Mutating a nanobody against a YolD-like protein from Bacillaceae

The starting design is a nanobody (VHH) with this sequence: QVQLQESGGGLVQAGGSLRLSCTTSGFTFSNGQISWFRQAPGEEREFVGAIFLLSDSTYYADSVKGRFTISRDNAKNTFYLQMNSLKTEDTAVYYCAAGKRNSRDESAAKYWGQGTQVTVSS

Its target is a YolD-like protein, or possibly one domain of it: MKLTKPKKVKKPSRPSRDEFELEELANTLTEALEDKAELRLTVWKREDPVRGKVVKMDGNTKLIHIENFTETIKVPFMDILFAQRF

Modelled complex:
């Protein structure tokens, strides 16, 4: 069922994930937050991965706060395609 | 201190609609969910549905899919359970709960409201 027609602008759709995939992602981020571990995040529409420590997972804004030596980057949870420790 | 309070329960005819509210206070939103459970007399408490706080995605027990909808209003710190096409078997005390994401098991919920009675008459 299509609720709306996609926009005509050339852009890829964000990859869909089922609830189990999203649960696994959320658990990975939560564990990294608790362990103060650095992550490398593959983020939709970003050419370079986001690297740093998870310092906040904000359920009101839906942003994950990633801190490195120079800045705090706020990334939408749903835009994080893959997270790995390094 | 986290507090949850349900409201909006009452008597409604089969086929009717009712909206329950769950007002939260002291709750710091993080990786988790707000869930609805229900319990009829003499029955085990059963999962109804939940909303994931990081994404606002929702999921439901099969018995209520297509009839019940969960939503939220962050400005009021309130979550809603819209119940449509109500059946007599929906009669129960309804509870909202806060707990870990993606758990249908009531044991994963840490904080519970007091419950609100919904009675569906034929």

All structures and effects on binding here come from computation, not from experiment. Numbering runs sequentially along each chain and follows no antibody scheme.

The nanobody sits with all three CDR loops on the target. In CDR1, F29 makes a backbone-to-backbone hydrogen bond with target loop residue G59, while N31 hydrogen-bonds to target T30 and rests against target M57. In CDR2, L54 lies against target F77, and D56 forms a salt bridge with target K62. Framework R72 hydrogen-bonds to the backbone of target G59, with its positive charge close to that of target K62. In CDR3, N102 hydrogen-bonds to E23 on a target helix. This design is the first reference, and a candidate replaces the reference only by ranking better.

1. R104Y ranks worse than the reference. R104 in CDR3 has no lasting contact with the target, and the mutant cannot be placed reliably, so the contacts do not explain the drop. Losing a positive charge near an acidic target helix is one possible cause.

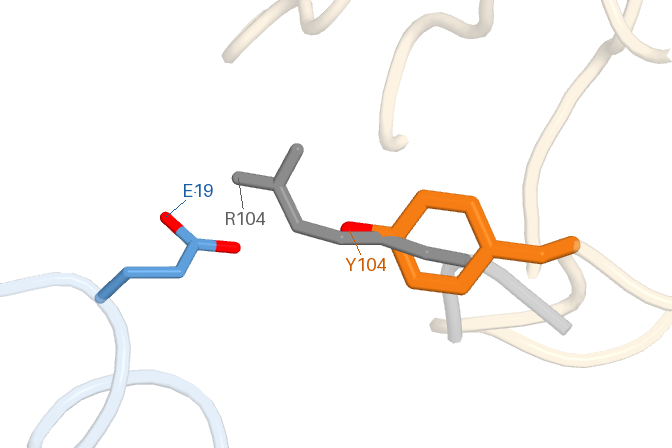
R104Y beside target E19, with the old side chain in gray, the new one in orange and target residues in blue. The close-ups each come from a single predicted structure, whose polar contacts are dashed; the text follows the consensus of the predictions, so the two can differ.

2. S30M/D56E comes out far behind in the prediction. S30 only grazes target M57 and G59, whereas D56 pairs with target K62, and the mutant has no dependable pose. Glutamate keeps the charge but may reach too far, or methionine may crowd the target loop; the two effects cannot be separated.

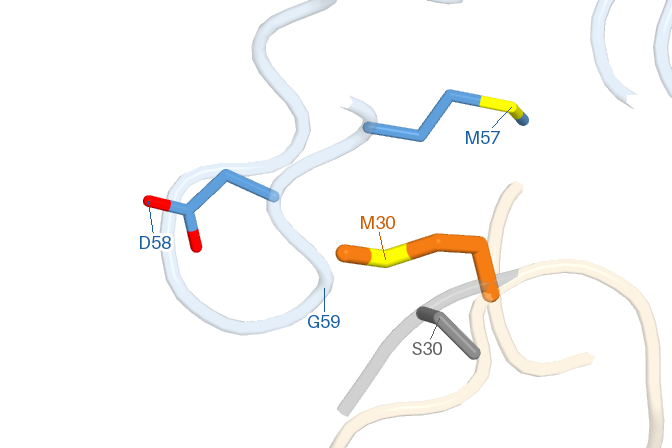
S30M with target M57, D58 and G59.

3. S30I/N102F ranks about level with the reference. I30 finds no stable partner. F102 gives up the hydrogen bond to target E23, lies against target L22 and E23, and bonds through its backbone to target N27. Binder L53 also gains a backbone hydrogen bond to target K62, and binder Y59 meets target E19, without net benefit.

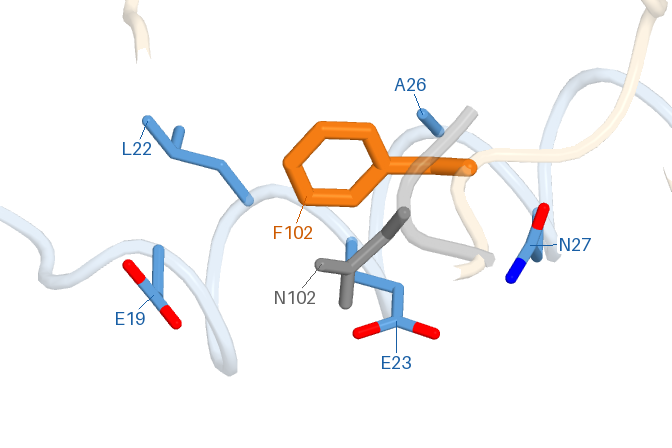
N102F with target E19, L22, E23, A26 and N27, the old binder laid onto the new pose.

4. F29T leaves predicted affinity essentially unchanged. The backbone hydrogen bond to target G59 disappears and T29 only brushes target M57, while binder F52 settles against target F77. The aromatic ring at position 29 appears dispensable in this pose.

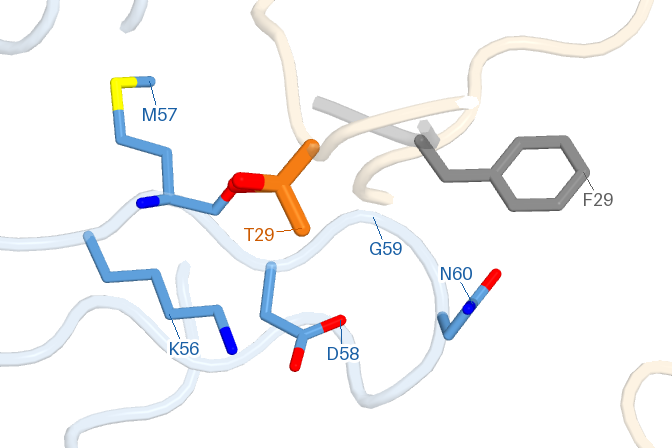
F29T alongside target K56, M57, D58, G59 and N60.

5. R101K scores about the same as the reference. In CDR3, the arginine's glancing contact with target E23 becomes closer packing by lysine. Both side chains bring a positive charge to an acidic surface, which may be why the swap matters so little.

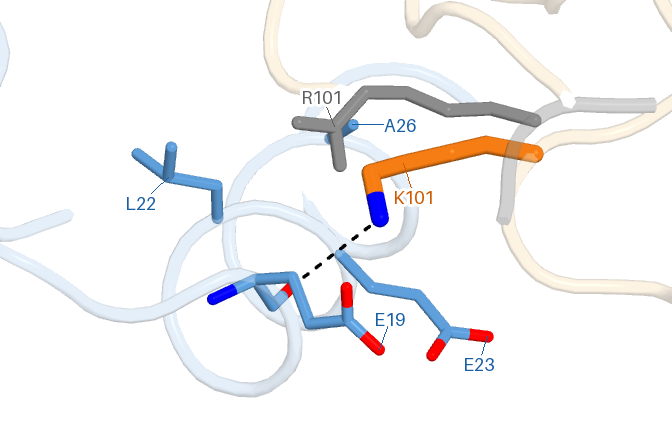
R101K with target E19, L22, E23 and A26.

6. With F52H/N102F, the prediction hardly moves. F52 has no consistent contact, but H52 reaches target F77, as does binder S55. F102 trades the hydrogen bond to target E23 for packing against target E19 and E23. The added packing may simply offset the lost polar interaction.

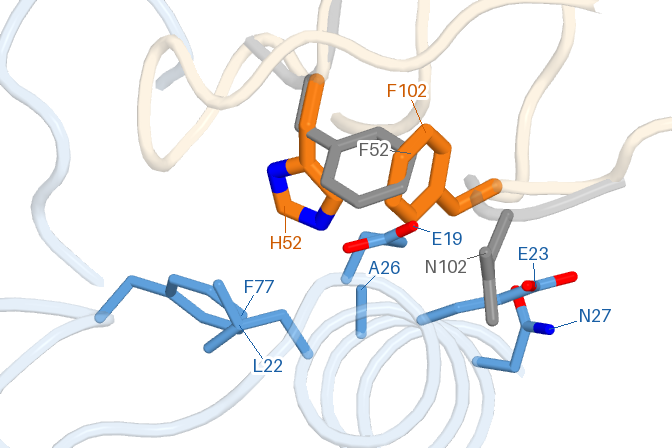
N102F and F52H with target E19, L22, E23, A26, N27 and F77, the old binder laid onto the new pose.

7. F29W/Y59L comes out even with the reference. W29 loses the backbone bond to target G59 and merely skims target residues M57 to N60. Position 59 in CDR2 makes no sustained contact as either tyrosine or leucine. Like the smaller threonine, a larger ring at position 29 brings no evident advantage.

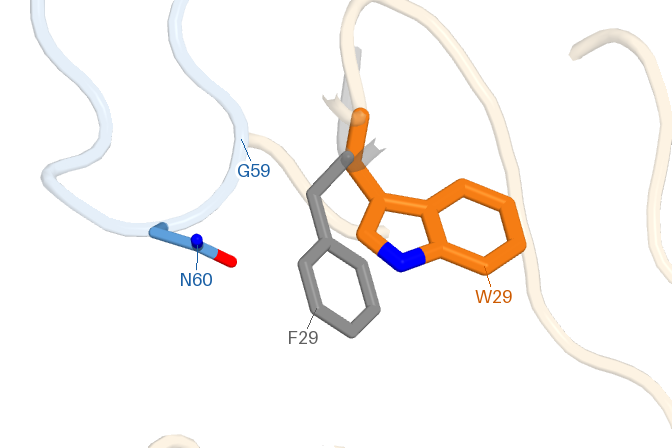
F29W next to target G59 and N60.

8. S30Y/S55D is predicted to weaken binding sharply. Both serines sit at the edge of the interface, S30 by target M57 and G59, and S55 by target K62 and M78. No trustworthy pose emerges for the mutant. Tyrosine may be too bulky, or aspartate poorly suited beside the nonpolar target M78.

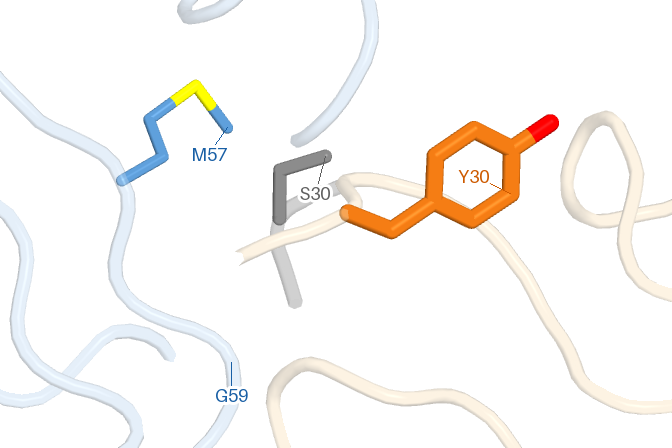
S30Y with target M57 and G59, the variant laid onto the earlier design's pose.

9. Predicted affinity falls steeply with L54D/N102L, and the binder's placement becomes uncertain. The mutations remove both the leucine against target F77 and the amide that bonds to target E23. Burying a charge against phenylalanine is usually costly, which makes D54 a plausible cause, though this pair does not isolate it.

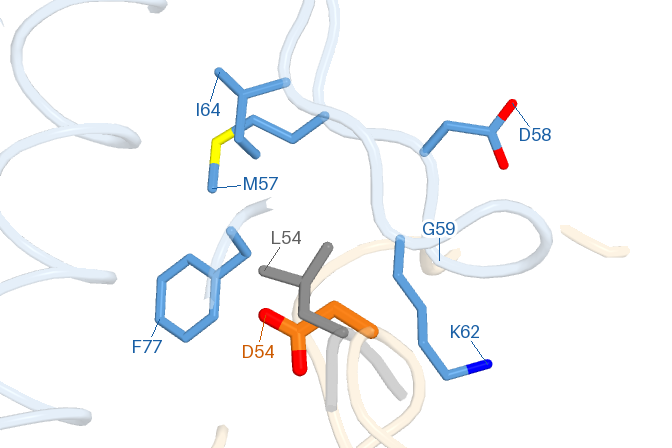
L54D with target M57, D58, G59, K62, I64 and F77, the variant laid onto the earlier design's pose.

10. L54M/R104H scores below the reference, with no reliable pose to inspect. Methionine keeps position 54 hydrophobic but is more flexible than the leucine resting on target F77. Histidine largely removes the charge at position 104, echoing candidate 1. Either mutation could be responsible.

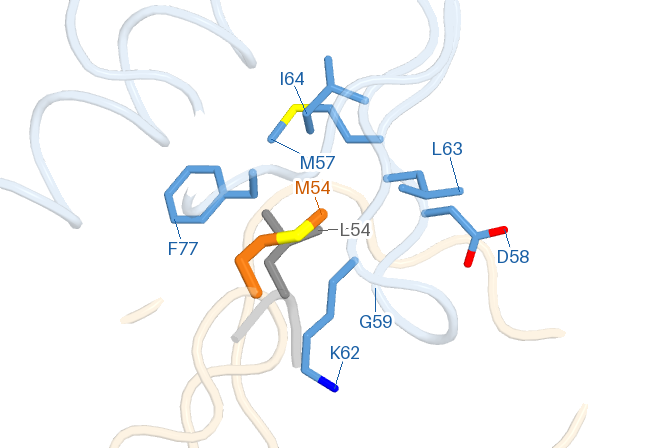
L54M among target M57, D58, G59, K62, L63, I64 and F77.

11. N31D/L54F neither gains nor loses appreciably in the ranking. F54 spreads beyond target F77 to target M57, D58, G59, K62 and I64, while D31 loses the asparagine's contacts with target T30 and M57. A larger hydrophobe seems to fit at position 54, although a gain there could be masking a loss at 31.

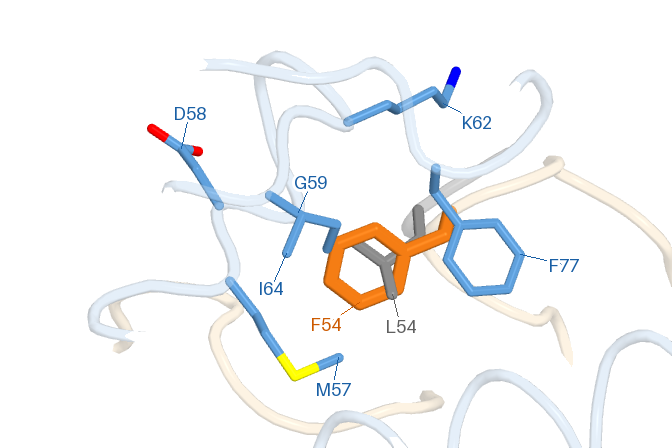
L54F among target M57, D58, G59, K62, I64 and F77.

12. L54H ranks far worse. The leucine's packing against target F77 gives way to a complex that cannot be modelled with confidence. This single mutation shows that position 54 matters. Since phenylalanine is accommodated in candidate 11, histidine's polarity is a likelier problem than its ring.

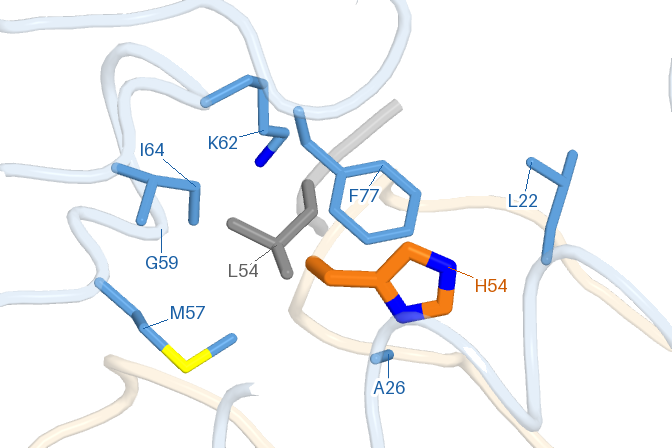
L54H with target L22, A26, M57, G59, K62, I64 and F77.

13. N31F ranks far better and becomes the reference. The hydrogen bond to target T30 is replaced by a ring lying against target T30, L33 and M57, a largely nonpolar patch that probably rewards burial. The pose shifts: L53 gains a backbone hydrogen bond to target K62, S55 meets target F77 and Y59 meets target E19, while R72 releases target G59.

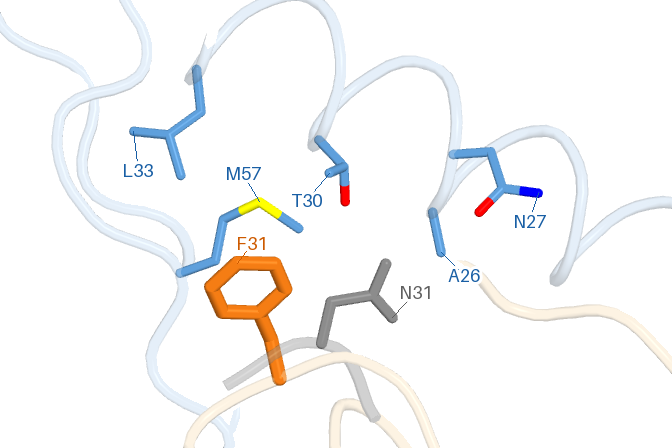
N31F with target A26, N27, T30, L33 and M57.

14. F27L/R101L scores far below the N31F reference. Position 27 makes no steady contact before or after. R101 now lies against target E31 and forms a salt bridge with target E34, which leucine cannot do; L101 rests on target E23 instead. The binder moves, and R72 bonds to target G59 and N60, but S30 loses its backbone bond to target G59, F31 leaves target L33 and F52 leaves target E23. The lost charge is a likely cause, though F27L could also disturb CDR1.

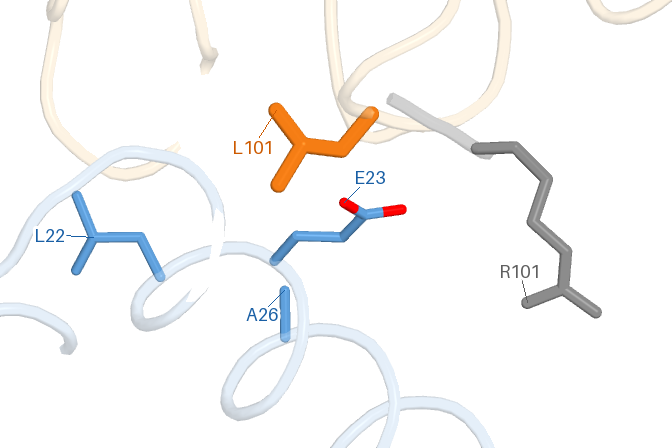
R101L with target L22, E23 and A26, the old binder laid onto the new pose.

15. L54A/K100N comes out behind in the prediction. L54 touches target M57, I64 and F77, of which alanine keeps only F77. Where K100 just grazes target T30, N100 packs against it and hydrogen-bonds to target E34. In the shifted pose, F31 moves from target T30 and L33 to target K62, I64 and F77, and S30 loses its bond to target G59. The ring may be filling space that the leucine vacates.

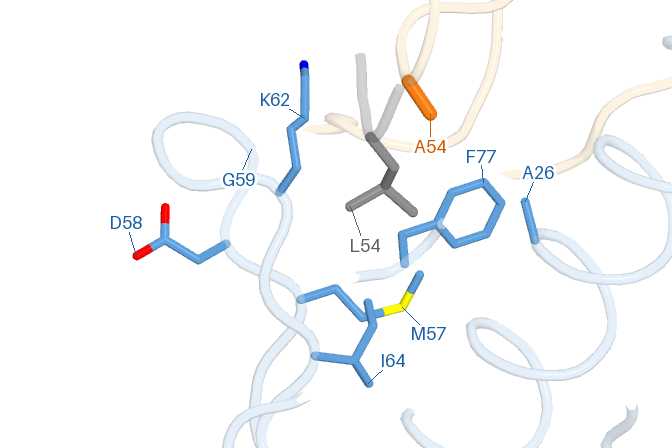
L54A with target A26, M57, D58, G59, K62, I64 and F77.

16. S30N/F52H is predicted to strengthen binding, and both mutations join N31F in the reference. N30 keeps the serine's backbone bond to target G59, adds a side-chain hydrogen bond to that backbone, and both touches and hydrogen-bonds to target D58. H52 retains the phenylalanine's contact with target E23 but not with target L22, and R101 loses its salt bridge to target E34. The new hydrogen bonds suggest a role for N30, but it is not tested alone.

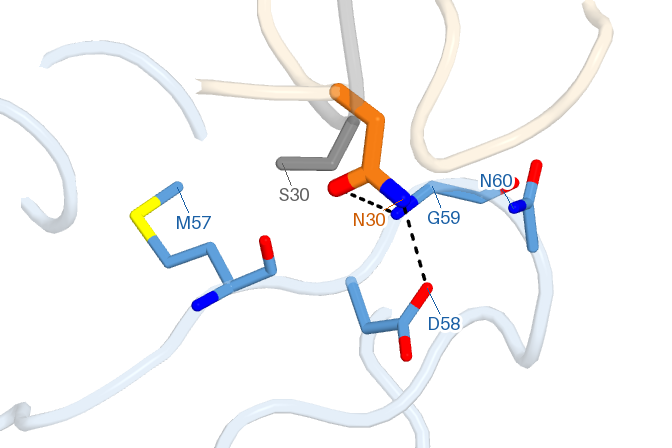
S30N with target M57, D58, G59 and N60.

17. Predicted affinity rises with Y59K/N102L, and both mutations are kept. K59 stays against target E19 and replaces the tyrosine's hydrogen bond to target E23 with a salt bridge. L102 loses the side-chain bond to target N27, keeps the backbone one, and extends its packing from target E23 to target A26. H52 moves from target E23 to target F77, and L54 adds target D58 and K62. Charge pairing and nonpolar packing may both contribute.

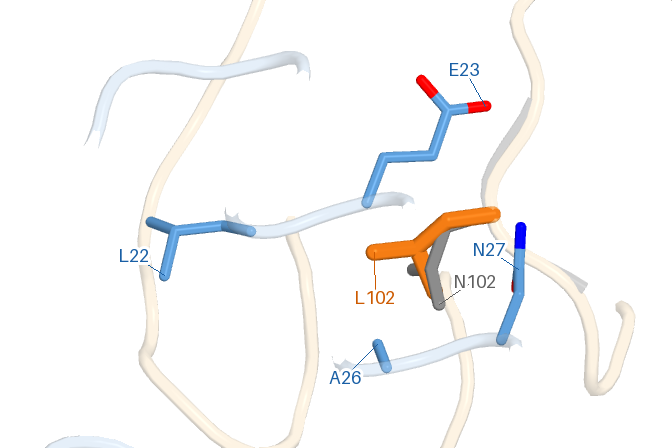
N102L with target L22, E23, A26 and N27.

The best design overall is candidate 17, carrying S30N/N31F/F52H/Y59K/N102L. It ranks far better than the start, and its interface is predicted with confidence.

Final sequence: QVQLQESGGGLVQAGGSLRLSCTTSGFTFNFGQISWFRQAPGEEREFVGAIHLLSDSTKYADSVKGRFTISRDNAKNTFYLQMNSLKTEDTAVYYCAAGKRLSRDESAAKYWGQGTQVTVSS

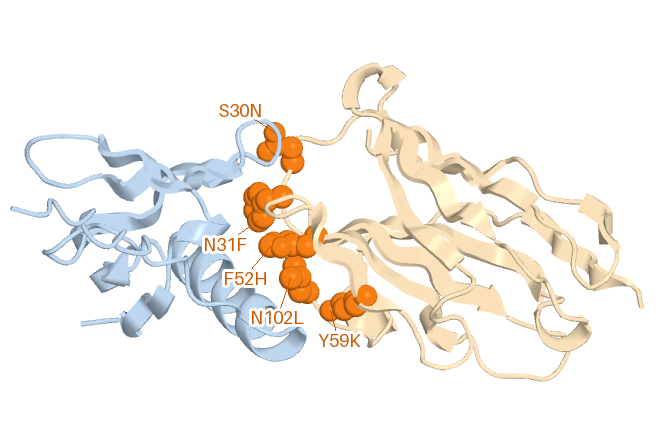
The final complex, with the target in pale blue, the binder in pale orange and side chains that differ from the start as orange spheres.

For this target, the predictions favor hydrophobic anchors surrounded by polar and charged contacts. Binder position 31 does well with phenylalanine against target T30, L33 and M57, the only gain traced to a single mutation. Position 54 suits a sizeable hydrophobe, leucine or perhaps phenylalanine, against target M57, I64 and F77. Around these anchors, N30 hydrogen-bonds to target D58 and G59, H52 and the small S55 meet target F77, and D56 and the L53 backbone hold target K62.

Along the acidic target helix, the predictions favor positive side chains. In the final model, K59 pairs with target E23, R104 with target E19, and R101 once again with target E34, while L102 covers target A26. The clearest things to avoid are a polar residue at position 54 and the loss of R104. Shrinking position 54, removing the charge at 101, placing an acid at 55, lengthening D56 and putting methionine or tyrosine at 30 also look unfavorable, though that evidence comes only from paired mutations.